The only phenylalanine in this target, a bacterial integron gene cassette protein, lies on a strand near the protein's last helix. That strand and helix, with a second strand and the adjoining loops, form the site approached here by a nanobody of 124 residues. All structures and outcomes are computed, and no experiment supports them.

Target: MRNLYTKSLEADIRQACNAAGASEPERNRDGILETTLADGETTVVIVPDEALRLVFKQDGKVTGTAALTGHMASPVMIALLLENANI

Starting nanobody: QVQLQESGGGLVQAGGSLRLSCAASGRTFGRLAAGWFRQAPGKEREFVAAVFRRGGSTYYADSVKGRFTISRDNAKNTVFLQMNSLKPEDTAVYYCAGIIRVLGGGGFILVVYWGKGTQVTVSS

A model of the two together, with the target as the first chain:
């Protein structure tokens, strides 16, 4: 299975999840990292693309999104987005 | 509507100090996670410091640790960056950043919202 993340990007995502109080990210069947926010209700699918895309879900339904362009996909910026998805 | 306004920039000699402020107008600033970024000529915008809403945790770029301090006054919806022991390499436009939630076709969209920036110039 092809790794969809560089080592540095995956480390940044894990650091961001920790900083935001989200669960340790785990890969789904498609190799895409997913985490659960501190509310215990919101799942975040973290899609590697030209931009890093975050898809927020509650009860299997998409509730929101975010995208970060390359140089802005730092651990701190990812963590800030995760913290602000709290509805 | 949210507007972010930086202040406190200027010209200072190496070893000096400056205090930057970022204030928001509008109702929603208290919901913003807050950070400072900077952009030197010919370089991409880089992270400097952040303070998270939950618990008040702070994070710093390695290049500024021990010299810069970020703080927040939630009552005034203001974030500060205290910059001590300034070096010429700290010369940049400093931007305050926040996260704004807007409605899109399939729920909310989180957007990074930037202030207009304030120039900091550190002379040798």
């Amino acid at each position: 299975m092809r790794n969809l993340y560089t080592k540095s990007l995956e480390a940044d995502i894990r650091q961001a999840c920790n900083a935001a109080g989200a669960s340790e990210p785990e890969r789904n069947r498609d190799g895409i990292l997913e985490t659960t926010l501190a509310d215990g209700e919101t799942t975040v699918v973290i899609v590697p693309d030209e931009a890093l895309r975050l898809v927020f879900k509650q009860d299997g339904k998409v509730t929101g999104t975010a995208a970060l362009t390359g140089h802005m996909a730092s651990p701190v910026m990812i963590a800030l987005l995760l913290e602000n998805a709290n509805i | 509507q949210v507007q972010l306004q930086e202040s406190g920039g200027g010209l200072v000699q190496a070893g000096g100090s400056l205090r930057l402020s970022c204030a928001a107008s509008g109702r929603t600033f208290g919901r913003l996670a807050a950070g400072w970024f900077r952009q030197a000529p010919g370089k991409e915008r880089e992270f400097v410091a952040a303070v998270f809403r939950r618990g008040g945790s702070t994070y710093y770029a390695d290049s500024v640790k021990g010299r810069f301090t970020i703080s927040r006054d939630n009552a005034k919806n203001t974030v500060f960056l205290q910059m001590n022991s300034l070096k010429p390499e700290d010369t940049a436009v400093y931007y305050c950043a926040g996260i704004i939630r807007v409605l899109g076709g399939g729920g909310f969209i989180l957007v990074v919202y930037w202030g207009k920036g304030t120039q900091v110039t550190v002379s040798s």

Numbering is sequential along each chain, with no antibody scheme applied. At the start, nanobody F108 and L110 in CDR3 lie against target F56 and form backbone hydrogen bonds with the strand carrying T63 and T65. CDR2 meets the target helix around L80 and E83, while framework residues cover H71, M72, V76 and M77. Each mutant is compared with the reference, the best design up to that point, beginning with this one.

## Three positions in CDR3

With R101K, I109E and V112F, predicted affinity rises. V112 reached only target M77, whereas phenylalanine spreads over L68, M77, L80 and L81, a hydrophobic patch well suited to a ring. K101 turns arginine's marginal contacts into a hydrogen bond to the target's A85 backbone and contact with I87. Position 109 only grazes T65 either way. The gain probably comes from 101 and 112, though neither is isolated. This mutant becomes the reference.

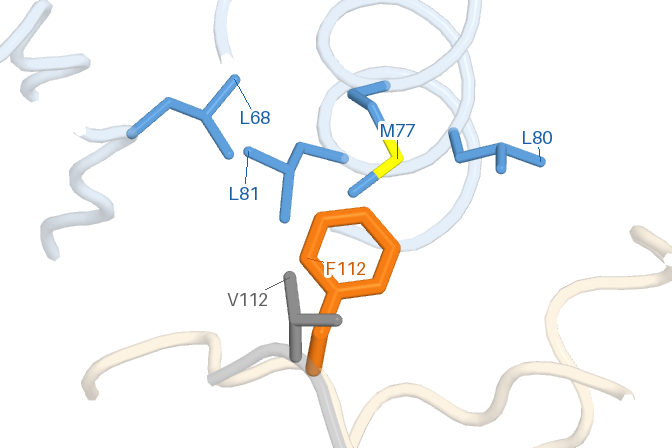
V112F beside target L68, M77, L80 and L81, with the old side chain in gray, the new one in orange and target residues in blue. In every panel, a dashed line is a polar contact in that particular model; the text counts only contacts that most of the models share.

## CDR1 and position 53

R31N, A33V and R53L leave predicted affinity about the same. In CDR1, N31 gives up arginine's contacts with target N84 and I87, and V33 finds no lasting partner. In CDR2, L53 keeps the backbone bond to E83 but loses the bond to N84, resting against I87 instead. New contacts from nanobody F108, L110 and W114 may offset the losses. The reference stays.

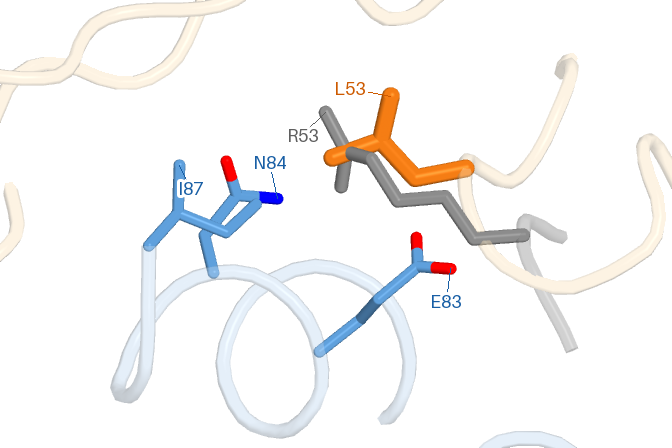
R53L with target E83, N84 and I87.

## Positions 52, 101 and 108

The combination of F52R, K101Q and F108W ranks worse. F52 covered target A79, L80 and E83, while arginine abandons them to bond with N84. Q101 keeps the bond to the A85 backbone but leaves I87. W108 adds a hydrogen bond to the T63 backbone and contacts with T65 and A85. The pose shifts and nanobody R53 loses E83, so the cost is hard to assign. None of the three is kept.

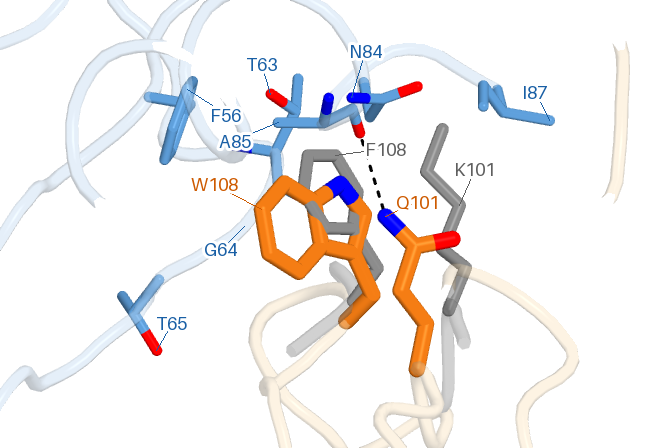
F108W and K101Q among target F56, T63, G64, T65, N84, A85 and I87.

## Positions 57, 108 and 110

S57K, F108W and L110F together are expected to enhance affinity. In CDR2, serine had no stable partner, but K57 forms a salt bridge with target E83. W108 again bonds to the T63 backbone, something its ring NH allows and phenylalanine's side chain cannot do. F110 retains the backbone bond to T65 and the contacts with L81 and A85, exchanging F56 for A66.

The pose moves, bringing nanobody Y59 onto L80 and drawing F52 from A79 and E83 toward N84. F108W has now appeared in both a loss and a gain, a reminder that an outcome belongs to the whole combination. This mutant is the new reference.

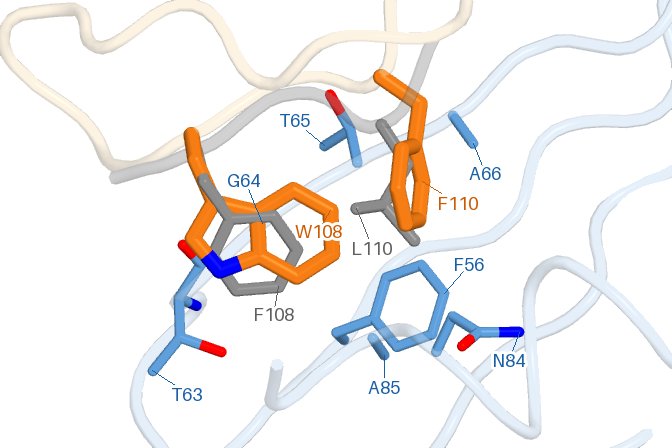
F108W and L110F with target F56, T63, G64, T65, A66, N84 and A85.

## Arginines 31 and 53

The pair R31N and R53L is expected to hurt. Neither position holds a steady contact with the target before or after, so the contacts do not explain the result. The reference keeps both arginines.

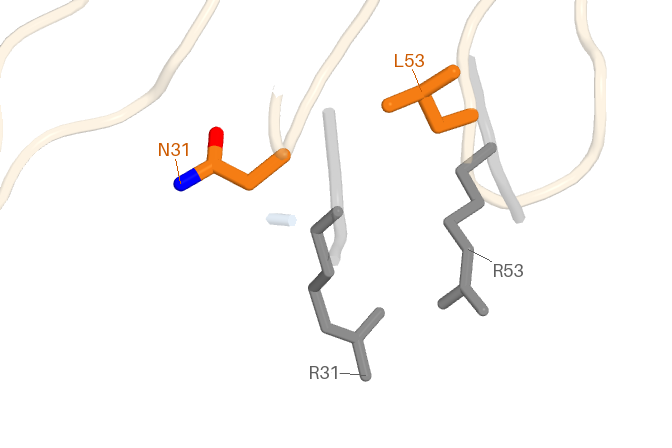
R53L and R31N, with no target residue near enough to be drawn.

## Positions 33 and 52

A33V with F52N ranks better. Alanine had no consistent contact, but V33 reaches target L80 and N84, the residues F52 used to cover. The smaller N52 only brushes N84, and nanobody F110 gains contact there too. Valine found no partner earlier, beside F52 and in another pose, so removing the ring may give it access to the helix. Both replacements enter the reference.

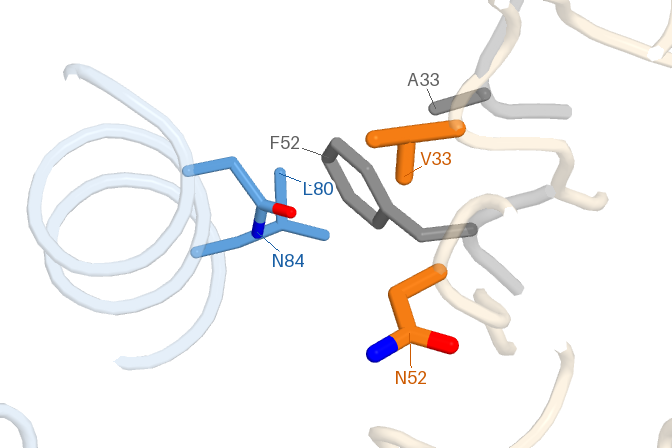
F52N and A33V next to target L80 and N84.

## Positions 59, 106 and 110

Predicted affinity falls sharply with Y59L, G106P and F110L. Y59, in CDR2, lay across target V76, L80 and E83 and formed hydrogen bonds with E83 and N84. Leucine loses all of this and touches I87 instead. L110 keeps A66 and L81 but loses N84, A85 and the backbone bond to T65. Leucine made that bond in earlier designs, so P106, which settles against V62, may be altering the loop. The reference is unchanged.

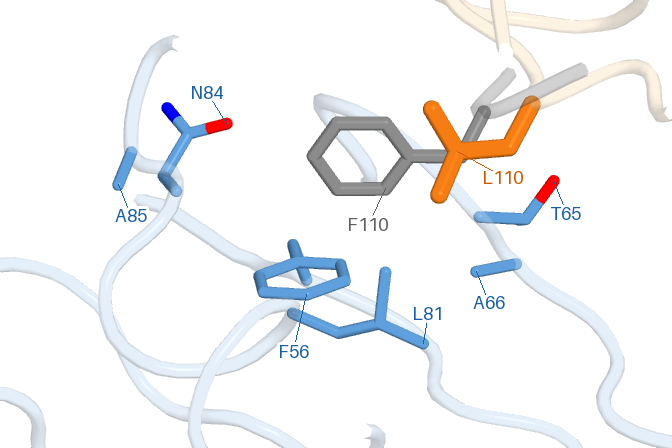
F110L with target F56, T65, A66, L81, N84 and A85.

## Positions 50 and 109

A50V and E109P are predicted to be highly damaging. A50 in CDR2 only skimmed target L80, and E109 only skimmed T65, yet the mutant cannot be placed on the target with confidence. There are thus no reliable new contacts to read. Proline might distort the backbone between strand-pairing residues 108 and 110, or valine might crowd the helix. Both are dropped.

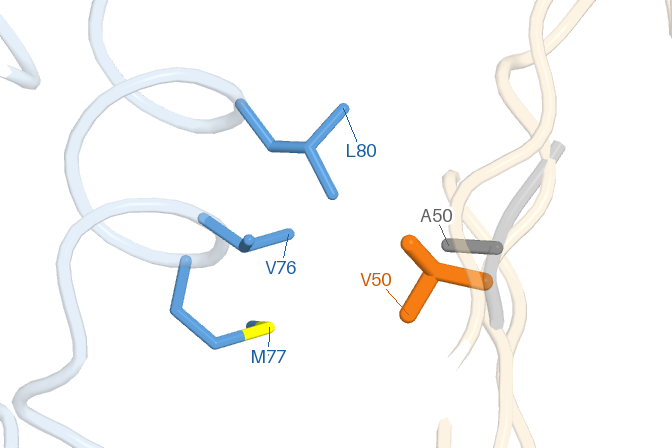
A50V near target V76, M77 and L80.

## Positions 101 and 110

The mutant carrying K101L and F110Y ranks far worse. Lysine donated hydrogen bonds to the backbone of target A85 and I87, while leucine can only lean on I87. Y110 keeps its bond to T65, reaches F56 and adds bonds to the backbone of L81, N84 and A85. Those additions do not rescue the mutant, perhaps because burying a hydroxyl is costly or because the lysine's bonds matter more. The reference stands.

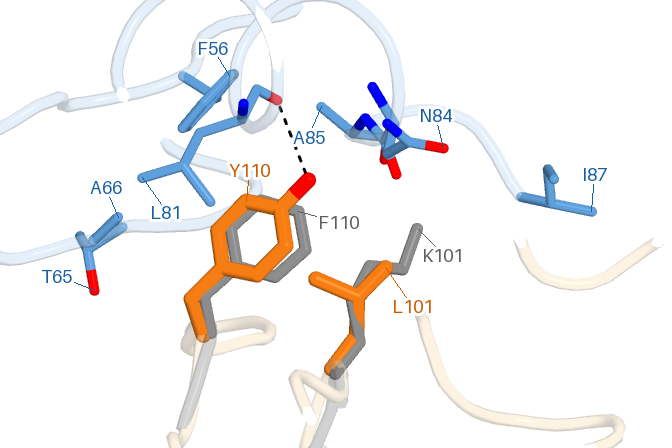
F110Y and K101L with target F56, T65, A66, L81, N84, A85 and I87.

## Positions 59, 109 and 112

Y59K, E109K and F112W are expected to reduce affinity greatly. K59 still lies along target V76 and L80 and forms a salt bridge with E83, but the tyrosine's bond to N84 is gone. W112 keeps M72 and M77 and loses L68, suggesting that the larger ring fits less well. K109 remains at the fringe of T65. Nanobody R45 gains a hold on H71, but the mutant is set aside.

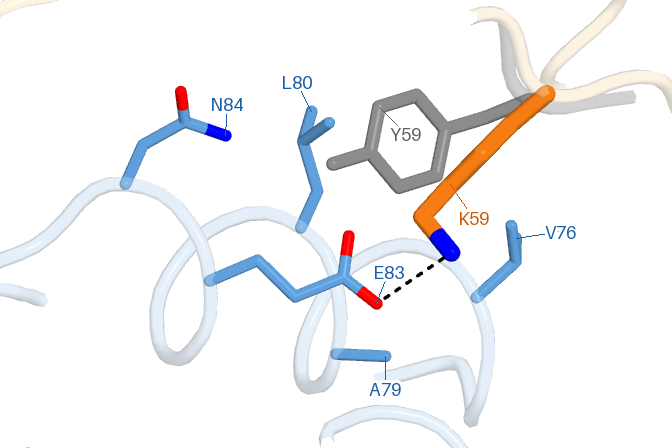
Y59K with target V76, A79, L80, E83 and N84.

## Positions 50, 53 and 106

A50K, R53N and G106S bring a large fall in predicted affinity. K50 reaches target V76 and L80, bonds to the V76 backbone and forms a salt bridge with E83. Meanwhile nanobody K57 loses its own bridge to E83, and Y59 loses V76, so the new lysine seems to displace existing partners. N53 loosens the contact that R53 makes with I87 in this reference, and S106, like glycine, only skirts the strand. Nothing is carried forward.

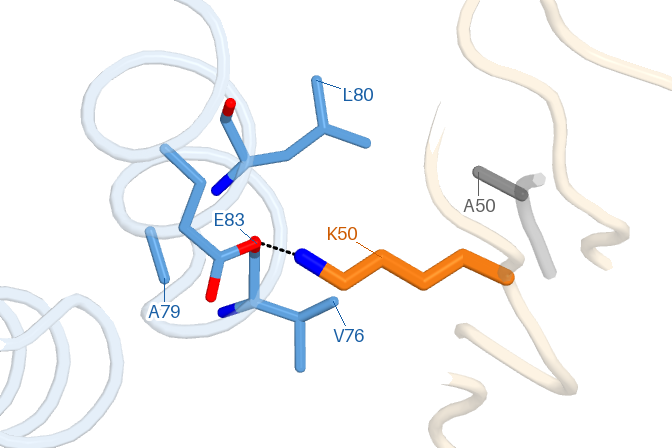
A50K with target V76, A79, L80 and E83.

## Positions 107, 108 and 110

Together, G107H, W108T and F110S rank much worse. T108 and S110 preserve the hydrogen bonds to target T63 and T65, but the contacts of the rings with F56, G64, L81, N84 and A85 disappear. H107 lies against V62 and T63, where glycine made little contact. Strand pairing appears insufficient without large side chains covering the adjacent surface. The reference remains in place.

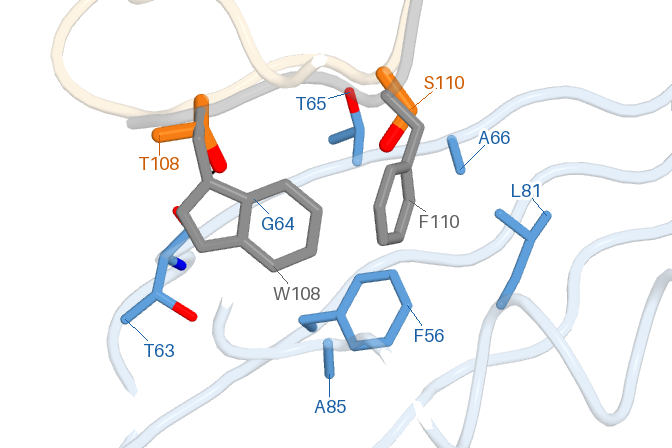
W108T and F110S with target F56, T63, G64, T65, A66, L81 and A85.

## Positions 59, 106 and 107

Y59F, G106L and G107F are expected to reduce affinity. F59 stays on target L80 and E83 but leaves V76 and, lacking a hydroxyl, loses the bonds to E83 and N84. L106 finds no steady partner, while F107 stretches along V62 to T65. The missing hydroxyl is a plausible cause, although replacing the flexible glycines could also contribute. The mutant is not adopted.

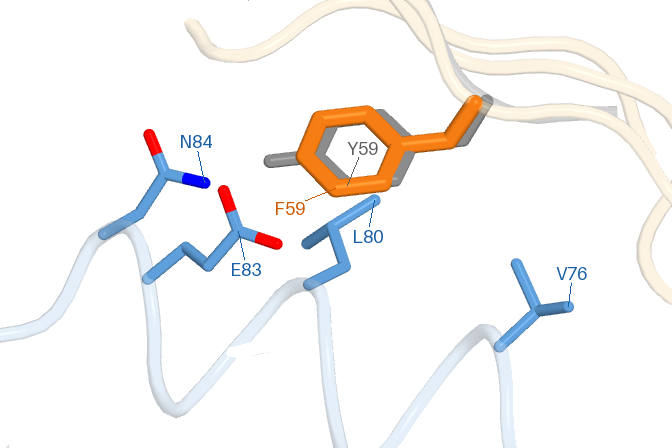
Y59F with target V76, L80, E83 and N84.

## The CDR3 aromatics

With W108T, F110G and F112G, predicted affinity drops steeply. T108 loses its bonds to the target strand and only grazes T65. G110 pairs with the backbone of T65 and A67 but no longer covers L81 or A85, and G112 keeps little of the ring's hold on L68, M72 and M77. The pose shifts, and nanobody I99 moves onto L68 and M72, apparently a poor substitute for the rings. The reference is retained.

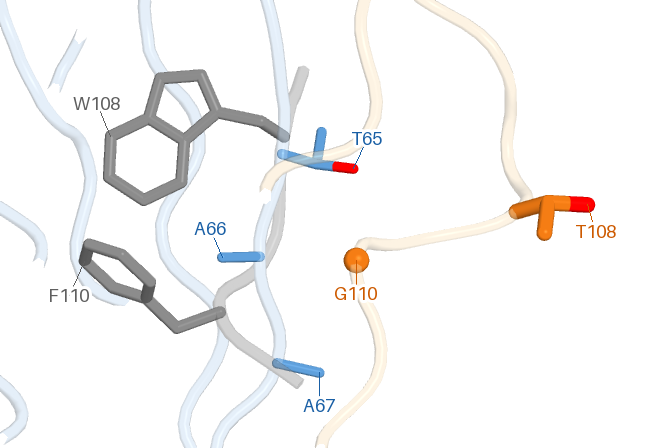
F110G and W108T with target T65, A66 and A67, the old binder laid onto the new pose.

## Positions 59, 107 and 110

The set Y59S, G107L and F110W is predicted to be very damaging. Serine has a hydroxyl but seems too short to use it as Y59 did, keeping only a faint contact with target V76. W110 gains F56 and loses A85, while L107 adds contact with V62 and T63. Losing the tyrosine's grip on the helix is the most visible cost. These replacements are discarded.

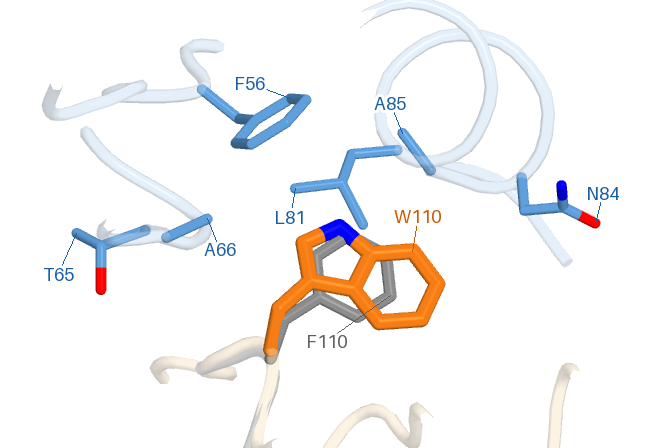
F110W with target F56, T65, A66, L81, N84 and A85.

## Positions 52, 107 and 110

N52L, G107L and F110R rank far worse. R110 keeps target T65 and A66 and bonds to the backbone of N84 and I87, but gives up the ring's contacts with L81 and A85. A charged group probably suits this largely nonpolar pocket poorly. L52 sits more firmly on N84 than asparagine did, as nanobody V33 loses that contact, and L107 again meets V62 and T63. The reference does not change.

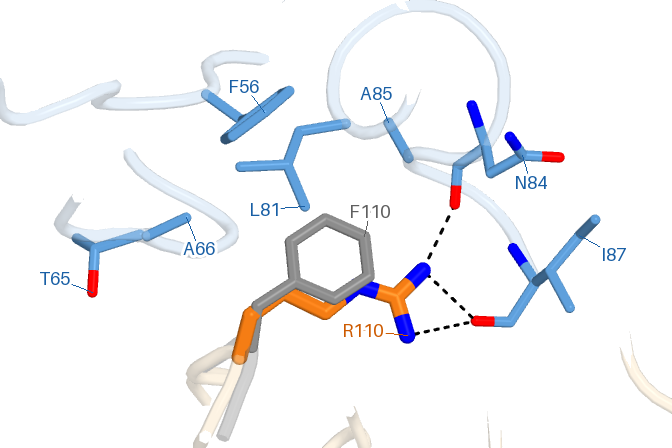
F110R with target F56, T65, A66, L81, N84, A85 and I87.

## What this target wants

The best design is the reference established by A33V and F52N. It also carries S57K, R101K, F108W, I109E, L110F and V112F, ranks far better than the start and has a confidently predicted interface.

Final nanobody: QVQLQESGGGLVQAGGSLRLSCAASGRTFGRLVAGWFRQAPGKEREFVAAVNRRGGKTYYADSVKGRFTISRDNAKNTVFLQMNSLKPEDTAVYYCAGIIKVLGGGGWEFVFYWGKGTQVTVSS

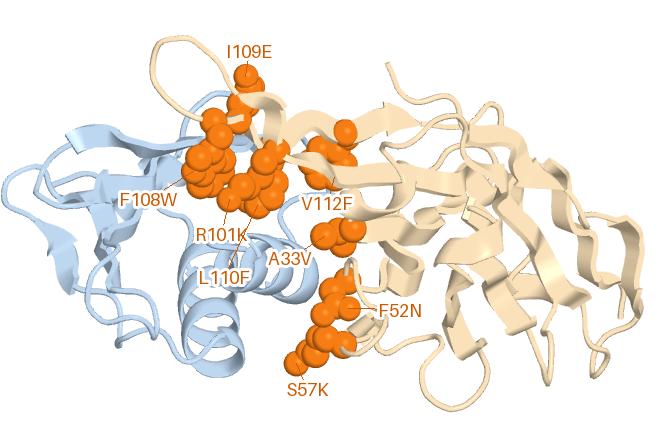
The whole final complex, with the target in pale blue, the binder in pale orange and side chains that differ from the start as orange spheres.

The predictions favor a CDR3 that pairs its backbone with target T63 and T65 and presents aromatic side chains: tryptophan at 108 against F56, phenylalanine at 110 among A66, L81 and A85, and phenylalanine at 112 over L68, M72 and M77. Nanobody framework residues F37, E44, F47 and W114 extend the cover across H71, M72, V76 and M77.

Along the target helix, they favor valine at nanobody position 33 paired with asparagine at 52, lysine at 57 for E83, and tyrosine at 59, which combines a ring over L80 with hydrogen bonds to E83 and N84. Lysine at 101 suits the backbone at the target's C-terminus.

The predictions weigh against shrinking the CDR3 rings, placing polar or larger groups at 110, replacing Y59, enlarging A50, putting proline at 109, or removing both R31 and R53. Every mutant that replaces G106 or G107 also ranks worse. Since replacements always come in groups, these preferences are inferences, but extra contacts repeatedly fail to raise predicted affinity when established ones are lost.